# Mutating an antibody Fv against a Fic family toxin

A loop tyrosine, next to an aspartate, marked the binding site on this target, the toxin component of a Fic family toxin-antitoxin system from Actinomycetes. The site also took in a proline-bearing loop and a largely hydrophobic helical surface. All structures and binding effects described here were computed, not measured in a laboratory.

Target sequence: MSPVIRVDVGWVLQIQSAISPLNVPIADWGVLGFMADRHKFERERGVLYYEEPASRAATFLHTALLLRPFTDYNLVVGWSCTSQYMHVSGQPLQAKDDDLYELAQAVRAQEADLRTIAQRLEAWRTG

Starting Fv: VH: QVQLVESGGGLVQPGRSLRLSCAASGFSKIYSDMHWVRQVPGKGLEWVSGISLFEDSKVYADFVKGRFTIARDNAKNSLFLQMNSLRAEDTALYYCAKVTLGYYSSGIYFDVWGQGTTVTVSS VL: AIQMTQSPSSLSASVGDRVTITCRTSQTNSKYFNWYQQKPGKAPKLLIYDGSKLQSGVPSRFSGSGYGTDFTLTISSLQPEDFATYFCQQFYSRRAAFGQGTKVEIK

Predicted structure:
Amino acid sequence: MSPVIRVDVGWVLQIQSAISPLNVPIADWGVLGFMADRHKFERERGVLYYEEPASRAATFLHTALLLRPFTDYNLVVGWSCTSQYMHVSGQPLQAKDDDLYELAQAVRAQEADLRTIAQRLEAWRTG
Amino acid sequence: QVQLVESGGGLVQPGRSLRLSCAASGFSKIYSDMHWVRQVPGKGLEWVSGISLFEDSKVYADFVKGRFTIARDNAKNSLFLQMNSLRAEDTALYYCAKVTLGYYSSGIYFDVWGQGTTVTVSS
Amino acid sequence: AIQMTQSPSSLSASVGDRVTITCRTSQTNSKYFNWYQQKPGKAPKLLIYDGSKLQSGVPSRFSGSGYGTDFTLTISSLQPEDFATYFCQQFYSRRAAFGQGTKVEIK
Repeated sequence: MSPVIRVDVGWVLQIQSAISPLNVPIADWGVLGFMADRHKFERERGVLYYEEPASRAATFLHTALLLRPFTDYNLVVGWSCTSQYMHVSGQPLQAKDDDLYELAQAVRAQEADLRTIAQRLEAWRTG
Repeated sequence: QVQLVESGGGLVQPGRSLRLSCAASGFSKIYSDMHWVRQVPGKGLEWVSGISLFEDSKVYADFVKGRFTIARDNAKNSLFLQMNSLRAEDTALYYCAKVTLGYYSSGIYFDVWGQGTTVTVSS
Repeated sequence: AIQMTQSPSSLSASVGDRVTITCRTSQTNSKYFNWYQQKPGKAPKLLIYDGSKLQSGVPSRFSGSGYGTDFTLTISSLQPEDFATYFCQQFYSRRAAFGQGTKVEIK
């Protein structure tokens, strides 16, 4: 069984600062905390809601697009967190920008959900 | 190939309106911000406005004061600048320019420019 | 708003001279500071990004330095093709600003 990678708000903020050169403010600290923690929520003690790396990684993009923790660049930060989470989980991705744009539009319109994101991440793995 | 082409410039009277267009292609709609930058004779380059392509988040230079509106149509790969209440000091060559964003970016700068379209505001 | 003050506004120099252009910014974040070259009738061309990093394809006679609010572009040995206007530029909070430009004329 692959180890479960757990990250926190500091990890999300480091990624945001690396790709958000314009120091875009945090719009909602509560949403940011939720974005950082969602992947590691337990449905009971010791048992995660999101048992697969792709499902855990999908929580970052999904939360960022729908709940918007930052005043701008939520897609870029959300995707960077999702992509980096997959990388550190041993499942690096390669995705065409147009495919990611289409997925993000569908998620924002609530025509695609977390499961759809996870399925796309699994299809985009390079290994 | 050439990725940004501006149009819509011309001669207009003060107080009138003009709409600039920028045809854009061959770049990421996710990792790109689009901007208008103008070059005023004798004053050099002056940033006007920017928009994030996915978030549709808009920023303006202070001198705009609500007179200009930036917009885009991603389906048609077009960027617009609606300029209202034009003044003589708005006379300039208007560039459309792109910024690429990226994870562990190698830098943030205007990486693609159009050739510009001239706006002349004169009685 | 970002305020950028470039010096000098113009200069004349001979081929082979060392040329130095300075720029002071009101923002202390050096990471998003850039230098551009503009020749007549052309759009600006990036030379230096992040204060000191040389863009691909730019001759090594161009260099940038600086930290905090004070930045310098240096041309170590001026060439005839370096006749142009040079601009500093910075991003902060999705906004941008340019210095007023330095026109470099070859004697």

Numbering runs sequentially along each chain rather than by an antibody scheme. Binder residues are marked VH or VL, and unmarked residues belong to the target. Each variant was made from the template, meaning the best design up to that point.

## VH I30Y

With VH I30Y, the binder was predicted to grip the target less well. The CDR-H1 isoleucine had nestled among target Leu75, Asp97, Leu100 and Tyr101, whereas tyrosine kept only Leu100. The hydrogen bond from framework VH Asn74 to target Tyr101 also disappeared, suggesting that the ring was too bulky. The template stayed unchanged.

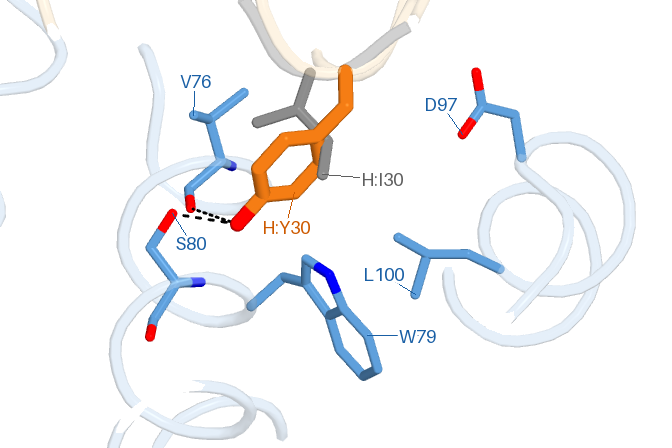
VH I30Y near target Trp79, Asp97 and Leu100, with the old binder laid onto the new pose, the old side chain gray, the new one orange and target residues blue. Only one of the repeated predictions is pictured each time, with dashes for its possible hydrogen bonds; a bond that most other predictions lack is treated as absent in the text.

## VH I30F with VL R94W

When VH I30F and VL R94W went in together, predicted affinity fell. They replaced the closely packed isoleucine and a CDR-L3 arginine that had formed a salt bridge with Asp72 and a hydrogen bond with Tyr73. The variant could not be placed reliably on the target, so no new contacts explained the loss. Both mutations were dropped.

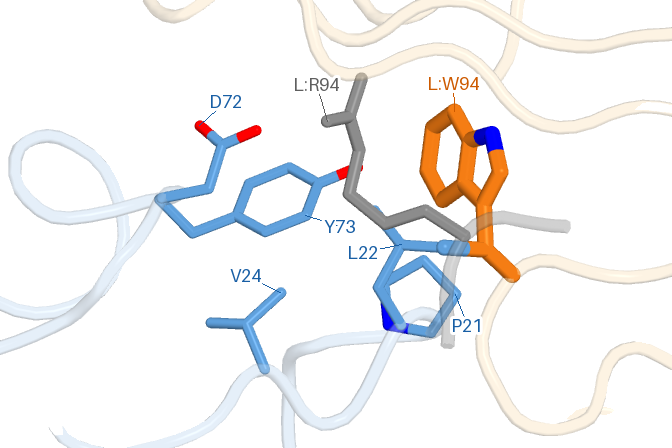
VL R94W with target Leu22, Val24, Asp72 and Tyr73.

## VH Y103L

For modelled binding, VH Y103L was about neutral. The CDR-H3 tyrosine had rested against Ile19, and leucine added Ala18 and Ser80. Losses elsewhere, including a backbone hydrogen bond between VL Ser93 and target Leu22, may have offset that gain. The template kept its tyrosine.

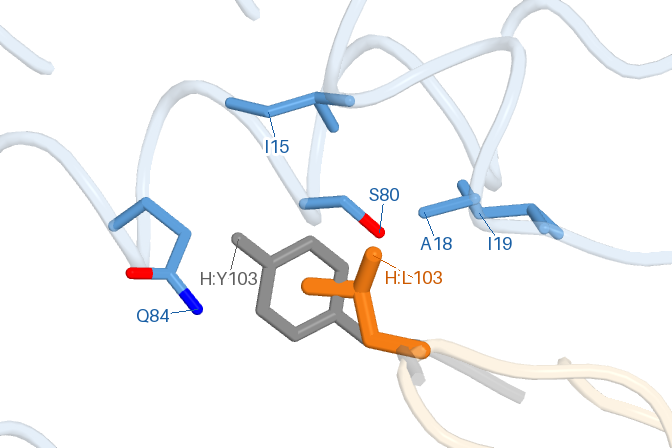
VH Y103L with target Ala18, Ile19 and Ser80.

## VH L101I

In silico, VH L101I was expected to raise affinity. Leucine at this CDR-H3 position had touched Tyr73, while isoleucine reached Leu22 as well. Branching nearer the backbone perhaps fitted the space between those target loops better, although VL Phe91 lost Leu22 and VL Arg94 lost Val24. This variant became the template.

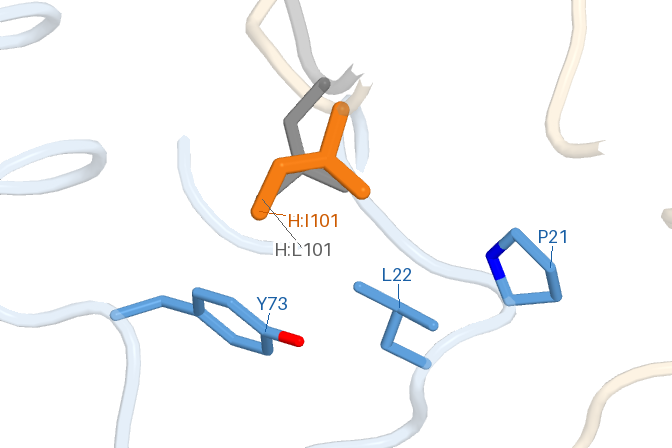
VH L101I with target Pro21, Leu22 and Tyr73.

## VH I101W

With VH I101W, the modelled grip weakened. Tryptophan preserved the contacts with Leu22 and Tyr73 and added Val76, so the contacts alone did not explain the result. The large, rigid ring may have crowded a space suited to a smaller side chain. Isoleucine stayed.

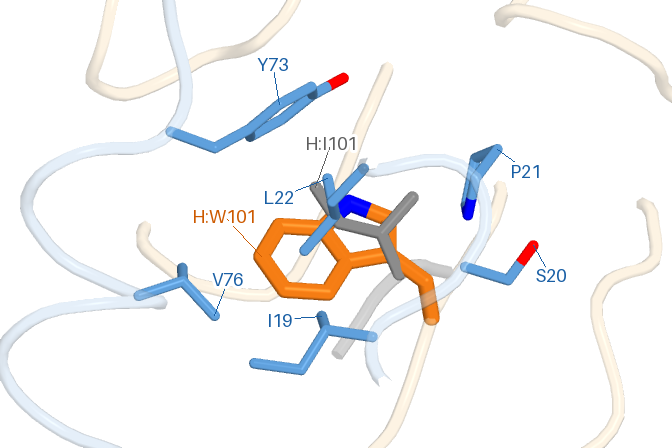
VH I101W with target Leu22, Tyr73 and Val76.

## VH I108Y with VL S93G

When VH I108Y and VL S93G were introduced, computed affinity rose. In CDR-H3, isoleucine had met Pro21, and tyrosine covered both Pro21 and Leu22. In CDR-L3, serine and glycine alike only grazed the target. VH Ile101 gained Pro21, while the losses included the salt bridge from VH Glu55 to Arg108.

Aromatic rings often stack well on proline, and glycine can relax a loop, but neither mutation was tested alone. Both entered the template.

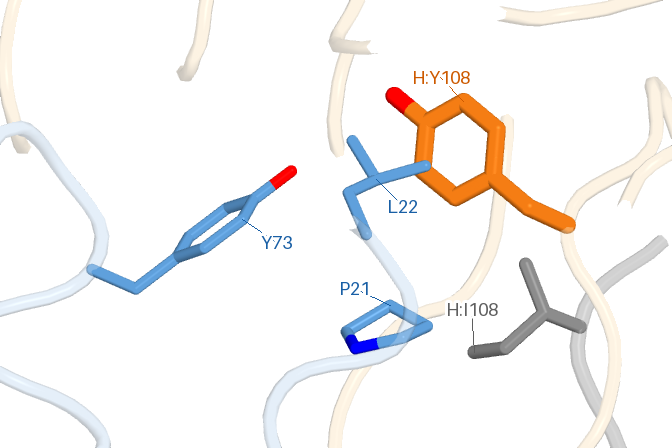
VH I108Y with target Pro21, Leu22 and Tyr73.

## VH Y31N/S57T

For predicted binding, VH Y31N/S57T was strongly detrimental. The CDR-H1 tyrosine had lain against Val76 and Asp97, whereas asparagine merely brushed Asp97. In CDR-H2, threonine hydrogen-bonded to Asp72, which serine had scarcely reached in this template. Lost aromatic packing was a plausible cause, though the two effects were not separated. Neither mutation was kept.

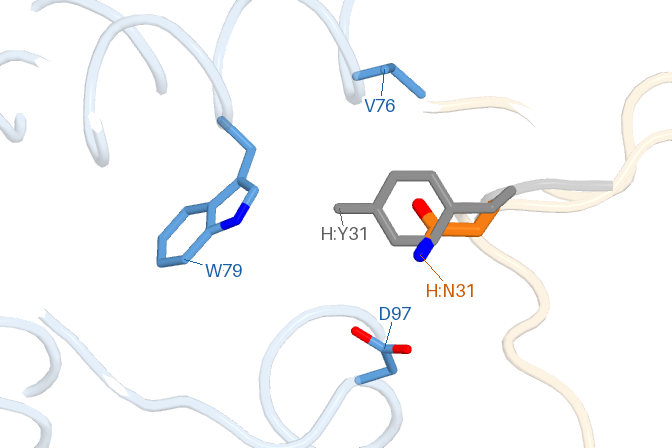
VH Y31N with target Val76, Trp79 and Asp97.

## VH I30Y/Y31F

In silico, VH I30Y/Y31F lowered affinity sharply. VH Tyr30 touched Asp98 and Tyr101, giving up the isoleucine's contacts with Leu75, Asp97 and Leu100. VH Phe31 retained Val76 and Asp97 and added Leu100. Tyrosine again seemed unable to occupy the isoleucine's hydrophobic niche, and the pair was discarded.

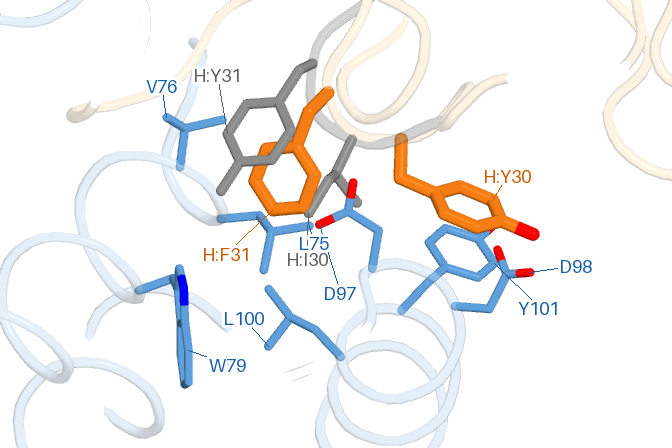
VH I30Y/Y31F with target Leu75, Val76, Asp97, Asp98, Leu100 and Tyr101.

## VH Y31F

With VH Y31F alone, the binder was predicted to hold the target less tightly. Phenylalanine added Trp79 and Leu100 to the existing Val76 and Asp97 contacts, while VH Ile30 lost Asp97 and VH Ile101 lost Pro21. The missing hydroxyl may have mattered: the tyrosine had hydrogen-bonded to Trp79 in the starting model, though not in this template. Tyrosine was retained.

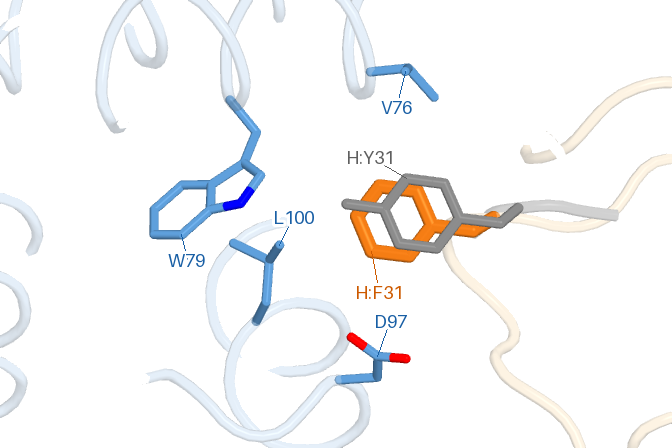
VH Y31F with target Val76, Trp79, Asp97 and Leu100.

## VL R94Y

When VL R94Y was put into the binder, predicted affinity dropped. Tyrosine lay against Leu22, Asp72 and Tyr73, but replaced the arginine's salt bridge to Asp72 with a hydrogen bond. Broader packing apparently did not compensate for losing a positive charge beside that carboxylate. Arginine stayed.

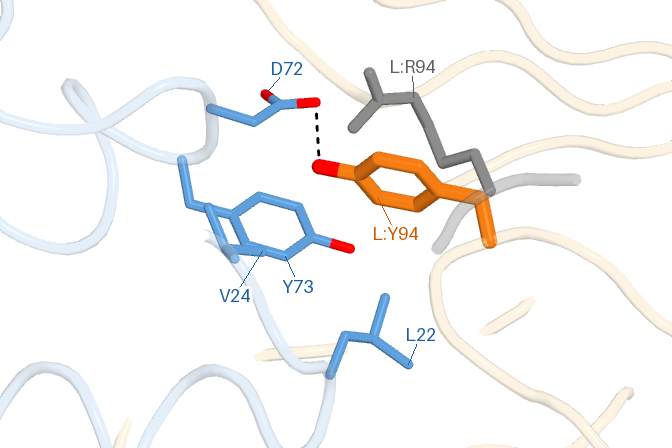
VL R94Y with target Leu22, Asp72 and Tyr73.

## VH Y31M/G102D

For computed binding, VH Y31M/G102D was very damaging. Methionine kept Val76 but traded Asp97 for Trp79. In CDR-H3, aspartate made only glancing contact with Ile19, as glycine had. Losing the tyrosine, restricting the loop or placing a charge near a hydrophobic residue could each have contributed. The template was unchanged.

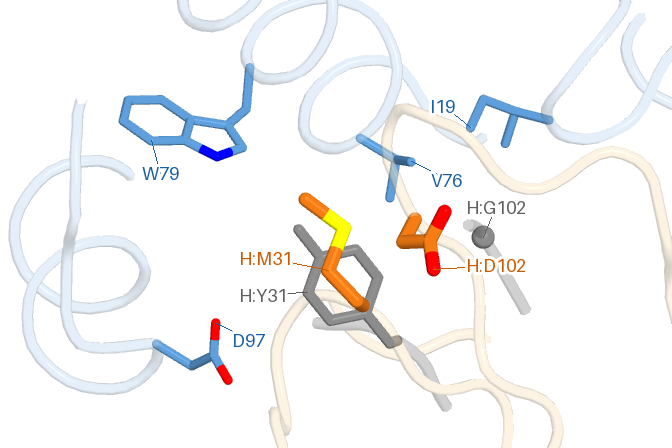
VH Y31M/G102D with target Ile19, Val76, Trp79 and Asp97.

## VH D33Y

In silico, VH D33Y was expected to reduce affinity greatly. The CDR-H1 aspartate had both touched and hydrogen-bonded to Tyr73. Tyrosine contacted Asp72 and Tyr73 but bonded to Asp72 instead, and VH Ile101 lost Pro21. A short carboxylate was probably a much better partner for the target's tyrosine than another ring. The mutation was rejected.

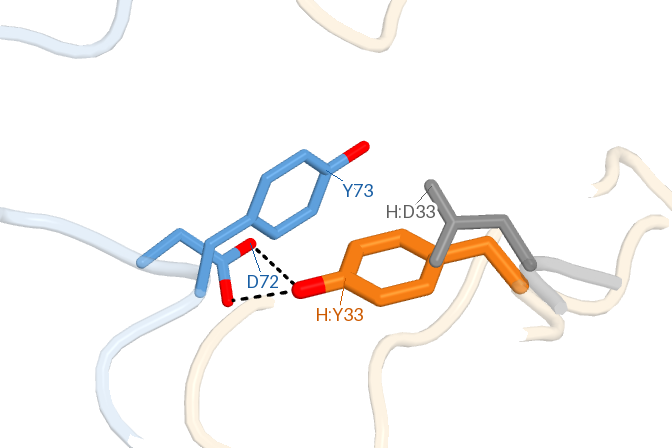
VH D33Y with target Asp72 and Tyr73.

## VL Y32M

With VL Y32M, the predicted grip was about the same. Methionine preserved this CDR-L1 position's packing against Pro21 and Leu22 but lost the hydrogen bond to the Pro21 backbone. Either that bond contributed little, or the returning salt bridge from VH Glu55 to Arg108 compensated. The mutation was not carried forward.

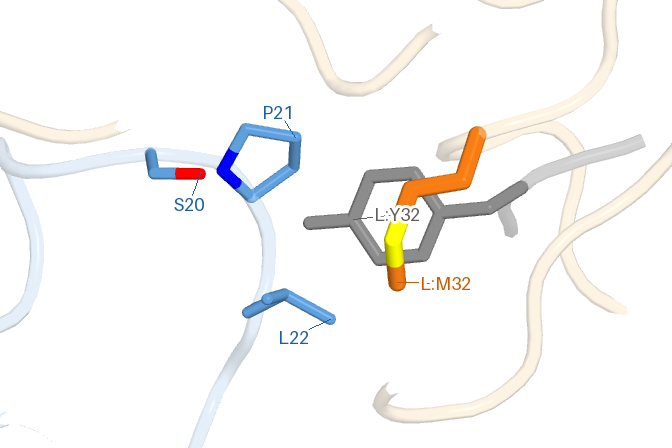
VL Y32M with target Ser20, Pro21 and Leu22.

## VH F54E with VL R94L

When VH F54E and VL R94L were combined, modelled affinity fell. The CDR-H2 phenylalanine had sat among Leu65, Leu75, Tyr101, Ala104, Gln105 and Arg108. Glutamate formed salt bridges with Arg68 and Arg108 and bonded to the Leu75 backbone, but packed only against Leu75 and lay near the like charge of Asp72.

The VL leucine lost the Asp72 salt bridge and hardly reached Tyr73. Either mutation could have accounted for the decline, and neither was kept.

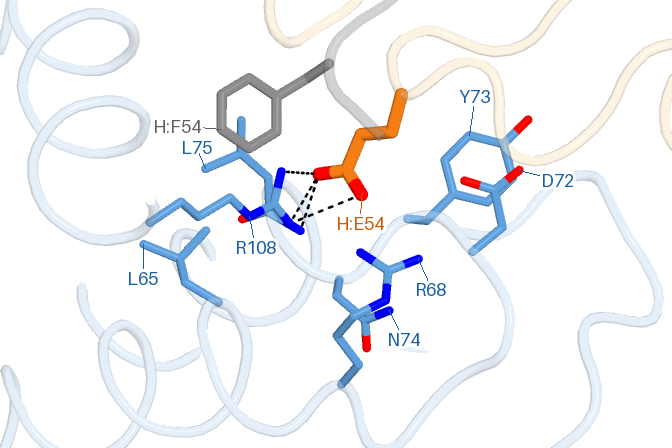
VH F54E with target Leu65, Arg68, Asp72, Leu75 and Arg108.

## VH Y31W/G107A

For predicted binding, VH Y31W/G107A was detrimental. Tryptophan kept Val76 and Asp97, added Trp79 and hydrogen-bonded to Asp97, while VH Ser28 lost its own bond to that aspartate. The CDR-H3 glycine had skimmed Pro21, and alanine made no consistent contact. The contacts did not single out a cause, and the template stood.

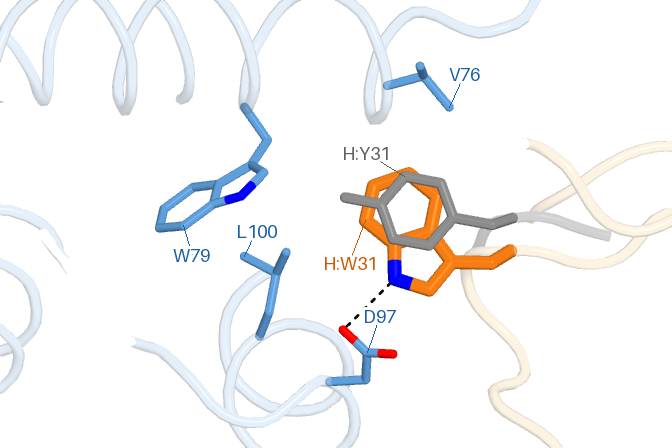
VH Y31W with target Val76, Trp79, Asp97 and Leu100.

## VH I30V

In silico, VH I30V raised affinity. Valine gave up Asp97 but kept Leu75, Leu100 and Tyr101, and VH Glu55 regained its salt bridge with Arg108. The smaller branched side chain may have settled more easily into the niche, consistent with the poorer results for variants bearing rings there. This variant became the template.

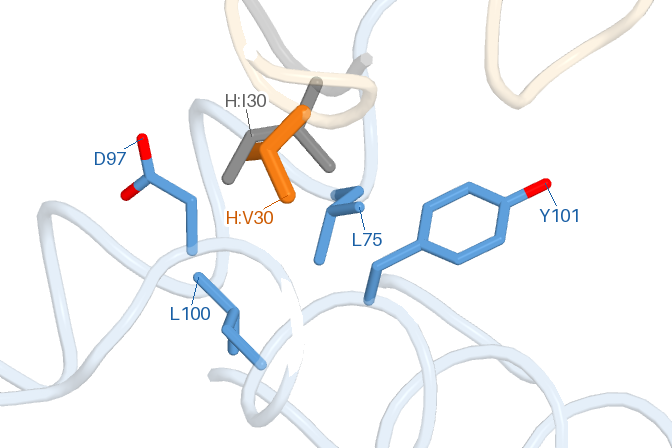
VH I30V with target Leu75, Asp97, Leu100 and Tyr101.

## VH I30V/L101I/I108Y with VL S93G

The best design overall carried these four mutations. It was predicted to bind far better than the starting Fv, and its interface was modelled with confidence.

Final Fv: VH: QVQLVESGGGLVQPGRSLRLSCAASGFSKVYSDMHWVRQVPGKGLEWVSGISLFEDSKVYADFVKGRFTIARDNAKNSLFLQMNSLRAEDTALYYCAKVTIGYYSSGYYFDVWGQGTTVTVSS VL: AIQMTQSPSSLSASVGDRVTITCRTSQTNSKYFNWYQQKPGKAPKLLIYDGSKLQSGVPSRFSGSGYGTDFTLTISSLQPEDFATYFCQQFYGRRAAFGQGTKVEIK

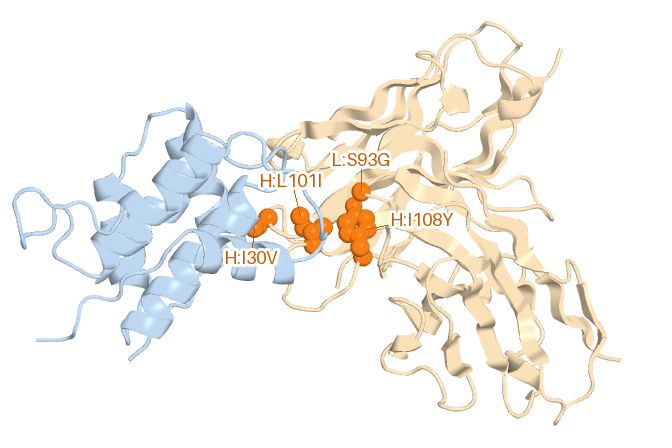
The whole final complex, with the target pale blue, the binder pale orange and side chains that differ from the start as orange spheres.

## What the target wanted from a binder

On the helical surface, the predictions favored a small branched hydrophobe at VH 30, facing Leu75, Leu100 and Tyr101, and tyrosine at VH 31, against Val76 and Asp97. VH Phe54 supplied broad packing nearby, though it was never mutated alone.

Around Asp72 and Tyr73, they favored polar partners: a short acid at VH 33 for the tyrosine and a positive arginine at VL 94 for the aspartate. VH Ser52 and VH Ser57 also bonded to Asp72, while VH Glu55 paired with Arg68 and Arg108.

At the Pro21 loop, they favored isoleucine at VH 101 and, as a pair, tyrosine at VH 108 with glycine at VL 93. VH Gly102 and VH Gly107 made backbone hydrogen bonds to Ser20 in the final model. Leucine at VH 103 and methionine at VL 32 were tolerated.

The predictions argued against large rings at VH 30, VH 33 and VH 101, and against replacing VH Tyr31 or VL Arg94. Several poorer variants touched more target residues at the mutated position, so fit and polar pairing appeared to matter more than reach.